# Tuning a nanobody against a Nocardia DUF2283 protein

The target is a DUF2283 domain-containing protein from Nocardia, and the binding site spans several of its β-strands and neighbouring loops.

Target sequence, possibly one domain of the protein: MNLLIRNYNDDKDLIMQSDYVDYLTWDEQHNVAYLALRPNNSGTRRVARTLQVCDEAGDEVVAALDFGADGELMGIELLNAATQLGAALKASAREQQANT

Starting nanobody (VHH) sequence: QVQLQESGGGLVQPGGSLRLSCAASGFTISDGTMYWVRQAPEKGLEWVSTIGPDESNKYYKDSVKGRFTVSRDNAKNTLYLQMNSLKPEDAAQYYCAARVFGDGIVEYYRGQGTQVTVSS

Structure prediction before any mutation:
């Protein structure tokens, strides 16, 4: 299941419309989402290093950043997705699941 | 098909040690981020440790730092958790989990778990 995020600054000639997001997934059962960024060369996604973000207490993982071998950001994992995803993205994901 | 199989749980006294293993089949862990999570009776699932594709990239829940060590052997396709100085609050069902990218799309897997019991 894929959720695509789109940029909506497309009414101005001076603003280049770009789709930097490859996909967004949301697993409601496990409360996790993955925001995958579009790779530069349309190649296979290869994560070489993951940097983890924990809450201030160090008790829970709230996010992770994935980087390729050259240090490029490949994607972001959200591990409290029900709180971290905005209402518009939740509505879009729920509509897609209802239609399946 | 894809499977994660944990082993090495058991009964141990406080202060004791156990080494958990998680054997993966149906996918190669070398490209994946691997996790240990646990669940005590009537509690939610609790994160314990993370190890990235690069083994030097390790993270621990604060309450287990200095006592637990996560490692991986990519040649054996296996994840490990060395648990030392075990406490009663460490008693739980322990699961390994994997996050991998099949054909560029994120996939999550979790095993069936192995029980760790800490009692006098």
């Amino acid at each position: 299941m894929n959720l695509l995020i789109r940029n909506y600054n497309d009414d101005k000639d001076l603003i280049m419309q770009s789709d930097y997001v490859d996909y967004l997934t949301w697993d409601e059962q496990h409360n996790v989402a993955y925001l995958a960024l579009r790779p530069n060369n349309s190649g296979t996604r290869r994560v070489a290093r993951t940097l983890q973000v924990c809450d201030e207490a160090g008790d829970e993982v709230v996010a992770a950043l994935d980087f390729g071998a050259d240090g490029e950001l490949m994607g972001i994992e959200l591990l409290n997705a029900a709180t971290q995803l905005g209402a518009a993205l939740k509505a879009s994901a729920r509509e897609q699941q209802a239609n399946t | 098909q894809v499977q994660l199989q944990e082993s090495g749980g058991g009964l141990v006294q406080p202060g004791g040690s156990l080494r958990l293993s998680c054997a993966a089949s149906g996918f190669t862990i070398s490209d994946g981020t691997m996790y240990w999570v646990r669940q005590a009776p009537e509690k939610g699932l609790e994160w314990v440790s993370t190890i990235g594709p690069d083994e030097s990239n390790k993270y621990y829940k604060d309450s287990v730092k200095g006592r637990f060590t996560v490692s991986r052997d990519n040649a054996k396709n296996t994840l490990y958790l060395q648990m030392n100085s075990l406490k009663p609050e460490d008693a739980a069902q322990y699961y390994c989990a994997a996050r991998v990218f099949g054909d560029g799309i994120v996939e999550y897997y979790r095993g069936q778990g192995t029980q760790v019991t800490v009692s006098s």

The site runs from target Tyr23 and Tyr34, past Asp66 and Glu77, to the strand carrying Arg49, Thr50 and Gln52. Numbering is sequential along each chain, not by an antibody scheme. Each variant mutates the working design, meaning the best binder so far. All structures and effects on binding are computed, not measured.

## 1. Thr33Asn/Phe101Tyr

Binder Thr33, in CDR1, hydrogen-bonds to target Thr50, while Phe101 in CDR3 rests against target Tyr34, Arg45 and Val47. On this prediction, Thr33Asn/Phe101Tyr would make binding much weaker, so the starting design stays.

No reliable complex emerges to inspect. Both replacements are more polar, which may be costly if they are buried without partners, but neither can be blamed individually.

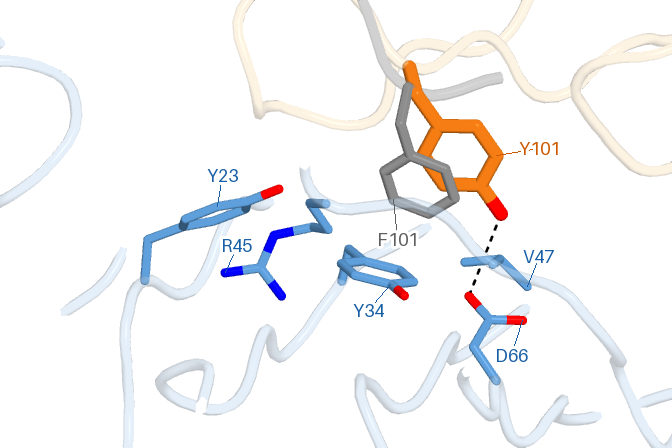
Phe101Tyr, with the old side chain gray, the new one orange, and target residues including Tyr34, Arg45 and Val47 blue. Dashes in these pictures mark polar contacts in a single prediction; some don't hold up in repeat predictions, and the text doesn't count them.

## 2. Thr50Asn/Val106Met

The binder's own Thr50, in CDR2, touches and hydrogen-bonds to target Gln52. Val106 in CDR3 lies against target Tyr34 and makes a backbone hydrogen bond to target Tyr23. After Thr50Asn/Val106Met, predicted binding is severely impaired, and the pair is dropped.

The binder cannot be placed with confidence. Methionine may be too long for its spot, or asparagine may meet target Gln52 poorly.

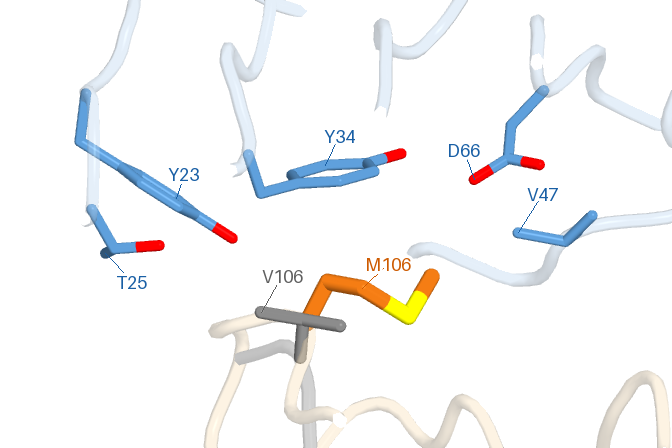
Val106Met beside target Tyr23, Thr25 and Tyr34.

## 3. Val100Tyr/Glu107Gln

Val100 and Glu107 sit in CDR3 but have no consistent contact with the target. With Val100Tyr/Glu107Gln, the modelled association seems to hold, and the working design is unchanged.

Neither new side chain engages the target, although binder Asn57 picks up a contact with target Arg49. Even a much larger residue may matter little when it has nothing to touch.

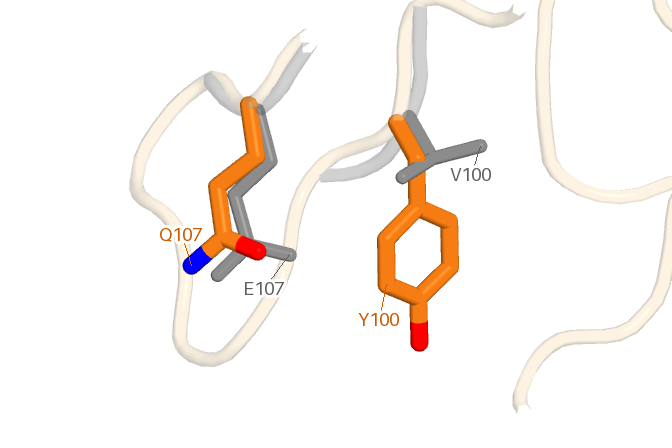
Val100Tyr/Glu107Gln, with no target residue near enough to draw.

## 4. Tyr59Ser/Val106His

Tyr59 in CDR2 covers target Leu51 and Gln52 and hydrogen-bonds to the latter's backbone. Binder Val106 contacts target Tyr23 and Tyr34. The computed outcome of Tyr59Ser/Val106His is a steep decline in binding, and the variant is discarded.

There is no trustworthy pose. Serine probably cannot match tyrosine's reach, and histidine brings a polar ring to a compact hydrophobic contact.

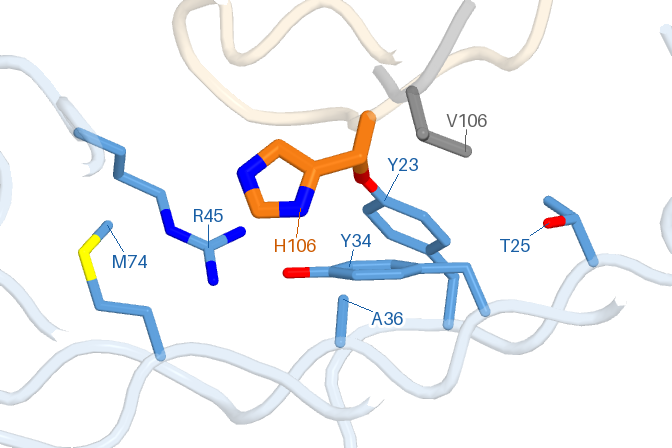
Val106His near target Tyr23, Thr25 and Tyr34.

## 5. Gly104Asn/Tyr108Trp

In CDR3, the Gly104 backbone hydrogen-bonds to target Tyr23 and Arg45, while Tyr108 touches target Val32 and Glu77 and hydrogen-bonds to the glutamate. In this binder, Gly104Asn/Tyr108Trp boosts predicted binding, and both mutations enter the working design.

Binder Asn104 keeps the backbone bond to target Tyr23 and hydrogen-bonds to target Asp22 and Arg45. Binder Trp108 spreads over target Asp27, Val32, Ala33 and Tyr34 while still bonding to Glu77. The added amide, the broader ring or both could be responsible.

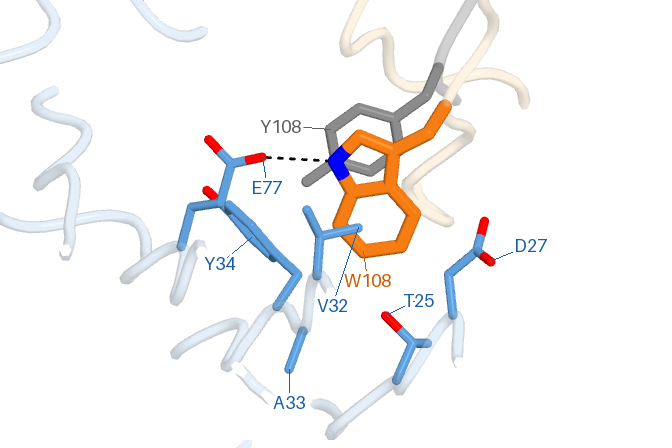
Tyr108Trp among target Asp27, Val32, Tyr34 and Glu77.

## 6. Thr33Leu/Tyr59Asp

Binder Thr33 hydrogen-bonds to target Thr50. Binder Tyr59 now bonds to that threonine's backbone and leans on target Gln52. On this prediction, Thr33Leu/Tyr59Asp would make binding weaker, so it is not kept.

The leucine only grazes target Thr50, and the aspartate finds no steady partner. CDR3 gains some contacts, but binder Asn57 loses its bond to the target Thr50 backbone, and framework Trp47 leaves target Cys54. The grip along this strand appears to loosen.

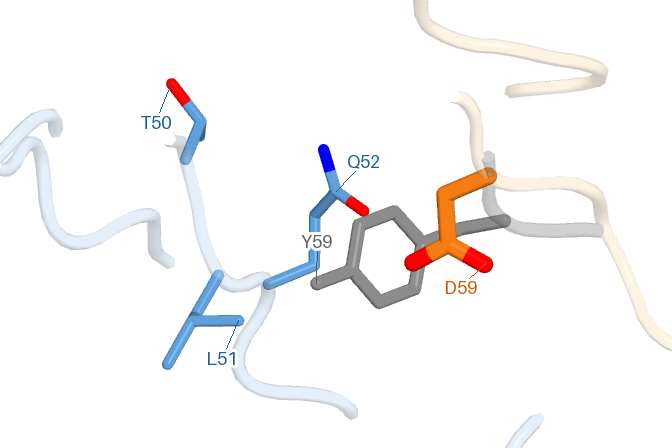
Tyr59Asp opposite target Thr50, Leu51 and Gln52.

## 7. Tyr59Arg/Asn104Ile

Binder Tyr59 contacts target Thr50 and Gln52, and binder Asn104 hydrogen-bonds to target Asp22, Tyr23 and Arg45. The binder is changed by Tyr59Arg/Asn104Ile. What follows is a large predicted impairment of binding, and the working design stands.

No dependable arrangement is found. Trading an aromatic ring for a flexible, charged chain may spoil the packing, and isoleucine's side chain cannot hydrogen-bond.

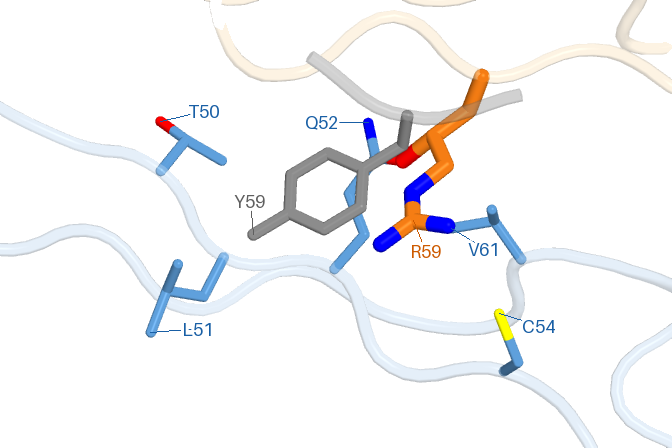
Tyr59Arg near target Thr50, Gln52 and Val61.

## 8. Tyr35Ile/Phe101Tyr

Tyr35 in CDR1 hydrogen-bonds to target Glu77 and touches target Leu79. Binder Phe101 sits against target Tyr34, Arg45 and Val47. With Tyr35Ile/Phe101Tyr, the modelled association seems to deteriorate sharply, and neither mutation is retained.

The pose is too uncertain to read, but isoleucine has no hydroxyl to offer the glutamate. Phe101Tyr has now appeared in two large losses, which casts suspicion on it without isolating it.

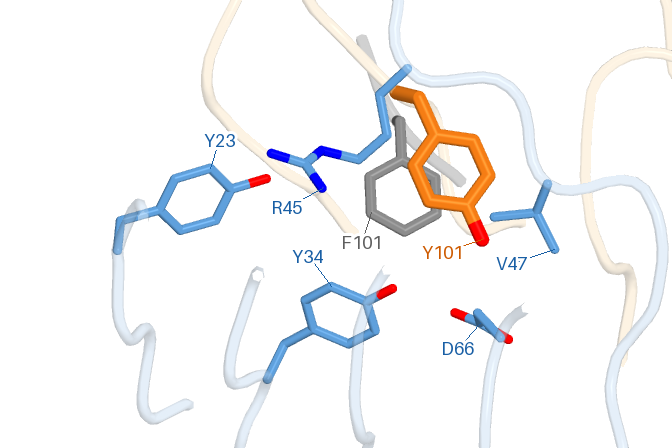
Phe101Tyr amid target Tyr34, Arg45, Val47 and Asp66.

## 9. Gly102Leu/Val106Ala

Gly102 in CDR3 has no steady target contact. Binder Val106 touches target Thr25 and Tyr34, with its backbone bonded to target Tyr23. The computed outcome of Gly102Leu/Val106Ala is an improvement in binding, and this becomes the working design.

Binder Ala106 keeps the contacts with target Tyr23 and Tyr34, while the new leucine stays off the interface. Target Gln52 exchanges packing with binder Trp47 for packing with binder Thr50. These contacts do not explain the gain, though the loop may settle more comfortably.

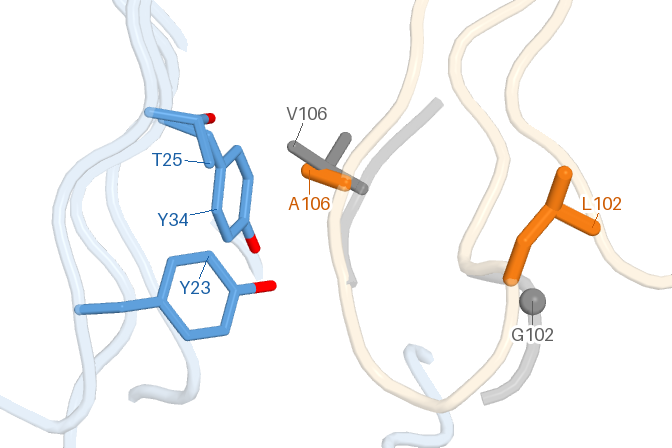
Gly102Leu/Val106Ala with target Tyr23, Thr25 and Tyr34.

## 10. Asn104Gly/Trp108Tyr

Binder Asn104 now hydrogen-bonds to target Tyr23 and Arg45. Binder Trp108 touches target His30, Val32 and Glu77, and bonds to the last. Asn104Gly/Trp108Tyr, which restores the original residues, does not appreciably alter predicted binding. The working design keeps Asn104 and Trp108.

The glycine retains the backbone bond to target Tyr23, and the tyrosine still covers target His30 and Val32. The advantage seen in variant 5 may therefore depend on the rest of CDR3, which has since changed.

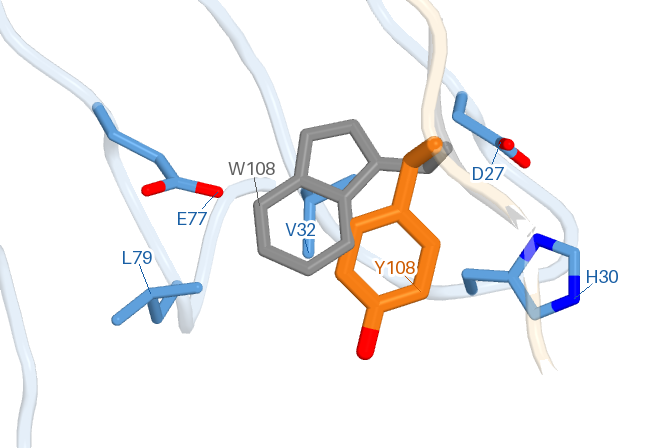
Trp108Tyr beside target His30, Val32 and Glu77.

## 11. Tyr35Ser/Arg99Gly

Binder Tyr35 hydrogen-bonds to target Glu77. Arg99 in CDR3 lies against the same glutamate and forms a salt bridge with target Asp66. On this prediction, Tyr35Ser/Arg99Gly would make binding far weaker, and it is set aside.

No convincing complex results. The likely reason is that the target's acidic patch loses both a well-placed hydrogen-bond donor and a complementary positive charge.

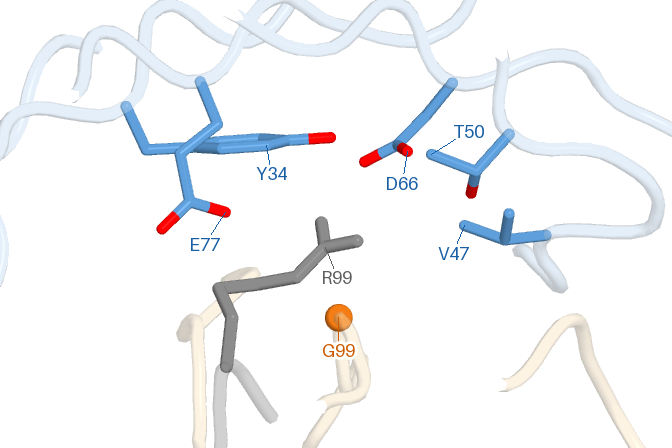
Arg99Gly facing target Tyr34, Asp66 and Glu77.

## 12. Pro53Leu/Tyr59Thr

Pro53 in CDR2 touches target Val47, while binder Tyr59 contacts target Gln52 and the target Thr50 backbone. What follows Pro53Leu/Tyr59Thr is an impairment of modelled binding, so the working design stays.

The leucine still meets target Val47 and the threonine meets target Gln52, but tyrosine's bond to the backbone is gone. Among other losses, binder Thr50 no longer bonds to target Gln52. A shorter side chain at 59, or the loss of proline's rigidity, may unsettle CDR2.

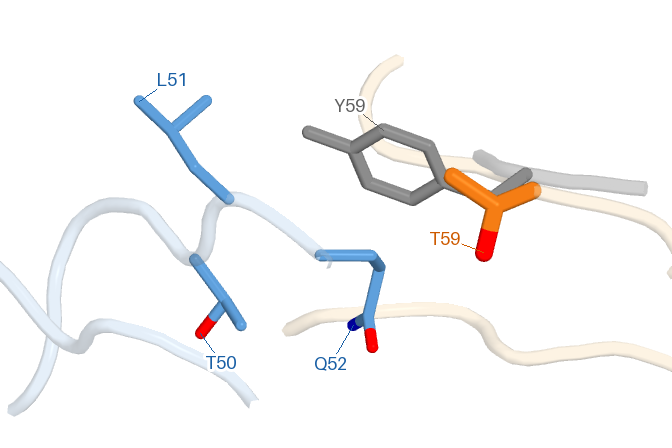
Tyr59Thr alongside target Thr50, Leu51 and Gln52.

## 13. Pro53His/Ala106Leu

Binder Pro53 rests on target Val47, and binder Ala106 contacts target Tyr23 and Tyr34. With Pro53His/Ala106Leu, the computed association seems to deteriorate greatly, and the pair is rejected.

The histidine adds a contact with target Ala48. The leucine touches target Tyr34 and Glu77 but lacks the backbone bond to Tyr23, and binder Tyr35 loses its bond to target Glu77. Added bulk may be displacing useful hydrogen bonds.

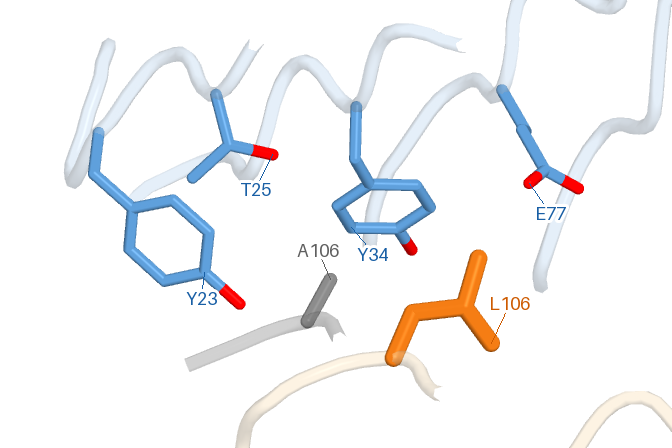
Ala106Leu near target Tyr23, Tyr34 and Glu77.

## 14. Tyr35Trp/Asn104Leu

Binder Tyr35 hydrogen-bonds to target Glu77, and binder Asn104 to target Tyr23 and Arg45. When the binder receives Tyr35Trp/Asn104Leu, the predicted outcome is a decline in binding, and it is not carried forward.

The tryptophan merely brushes target Gln52 and Glu77. The leucine makes backbone bonds to target Tyr23 and Arg45 and touches target Thr44. Losing the tyrosine's hydrogen bond is a plausible cause, though the missing amide may also matter.

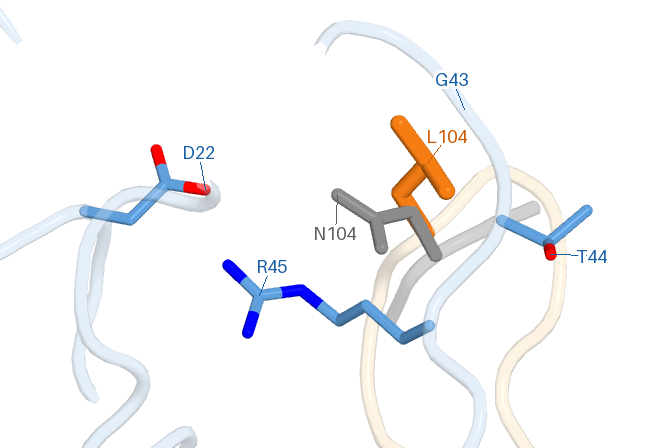
Asn104Leu beside target Asp22, Thr44 and Arg45.

## 15. Thr33Val/Asn57Asp

Binder Thr33 now only skims target Thr50. Asn57 in CDR2 lies against target Arg49 and bonds to the target Thr50 backbone. In this binder, Thr33Val/Asn57Asp boosts predicted binding, and both mutations join the working design.

Both new side chains nestle against target Thr50. Binder Asp57 keeps the backbone bond and forms a salt bridge with target Arg49, which binder Asp54 gives up. Framework Lys61 also gains a salt bridge with target Asp59. Each mutation roughly preserves shape, so the benefit probably comes from better-matched chemistry at one or both positions.

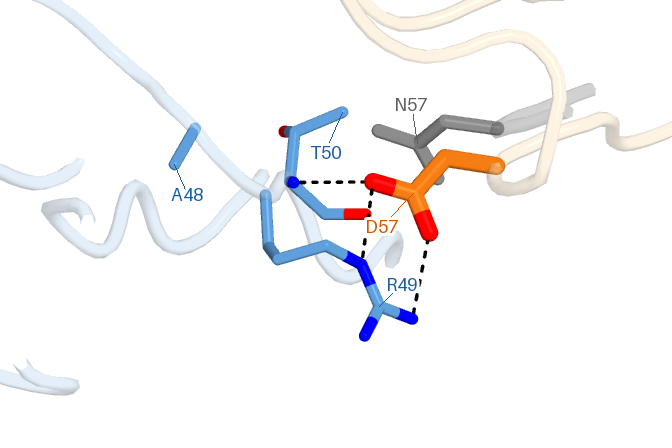
Asn57Asp against target Ala48, Arg49 and Thr50.

## 16. Pro53Asn/Ala106Tyr

Binder Pro53 touches target Val47, and binder Ala106 meets target Tyr23 and Tyr34. On this prediction, Pro53Asn/Ala106Tyr would make binding weaker, so the working design is retained.

Both residues keep those contacts, and the tyrosine also reaches target Val32 and bonds to target Glu77, although binder Asp57 loses its packing against target Thr50. The contacts offer no clear explanation; crowding in CDR3 or a more flexible CDR2 could outweigh the additions.

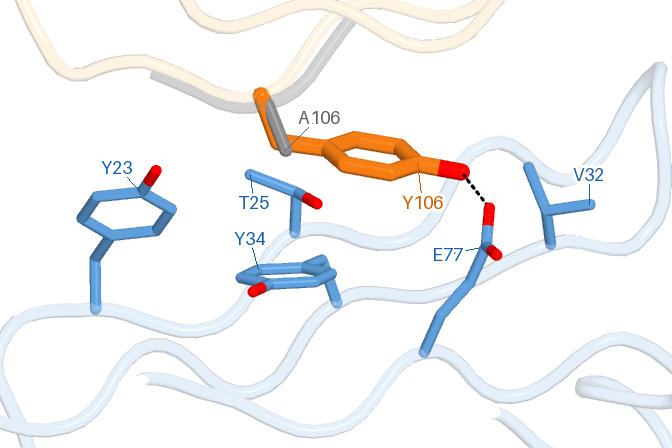
Ala106Tyr among target Tyr23, Val32, Tyr34 and Glu77.

## 17. Val100Phe/Glu107Gln

Binder Val100 and Glu107 still lack steady partners on the target. The binder is changed by Val100Phe/Glu107Gln, with no net effect on computed binding, and the pair is not adopted.

Neither replacement makes a lasting contact, though binder Asp54 now touches target Arg49. As in variant 3, these positions seem tolerant because they lie outside the interface.

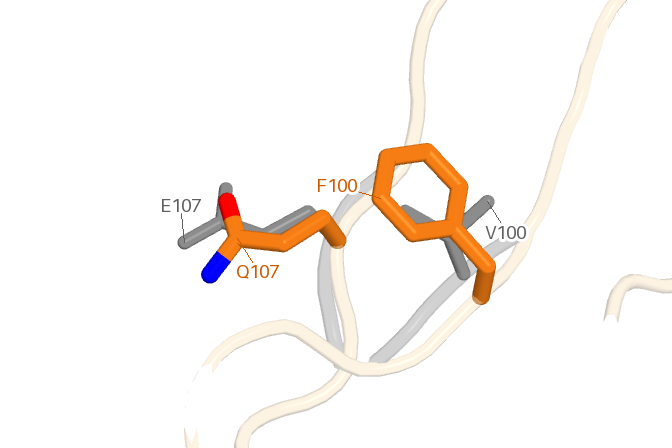
Val100Phe/Glu107Gln, with no target residue close enough to show.

## What this target wants from a binder

The best design is variant 15, which carries Thr33Val/Asn57Asp/Gly102Leu/Gly104Asn/Val106Ala/Tyr108Trp. It is predicted to bind far better than the starting design, with moderate confidence in the modelled interface.

Final sequence: QVQLQESGGGLVQPGGSLRLSCAASGFTISDGVMYWVRQAPEKGLEWVSTIGPDESDKYYKDSVKGRFTVSRDNAKNTLYLQMNSLKPEDAAQYYCAARVFLDNIAEWYRGQGTQVTVSS

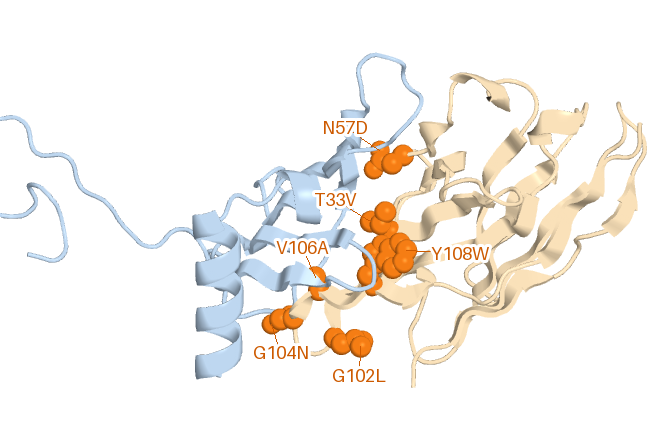
The final complex, with the target pale blue, the binder pale orange and side chains that differ from the start as orange spheres.

Because mutations come in pairs, preferences at single positions are inferences. At the target's acidic Asp66 and Glu77, the predictions favor a positive charge and a far-reaching hydroxyl, supplied by binder Arg99 and Tyr35. Along the target strand from Arg49 to Gln52, they favor a compact hydrophobic residue at binder position 33, an acid at 57 and tyrosine at 59, supported by binder Trp47, Thr50 and Pro53.

Around target Tyr23 and Tyr34, they favor keeping binder Phe101, a small side chain at 106, and the backbone hydrogen bonds from 104 and 106. Asparagine or glycine serves at binder position 104, and tryptophan or tyrosine at 108 covers target Val32.

The predictions argue against replacing binder Tyr35, Pro53, Tyr59 or Arg99, adding a hydroxyl to Phe101, or placing leucine or asparagine at 33, a branched hydrophobic residue at 104, or anything larger than valine at 106. Changes at binder positions 100 and 107 offer little, and extra contacts alone are no assurance of better predicted binding.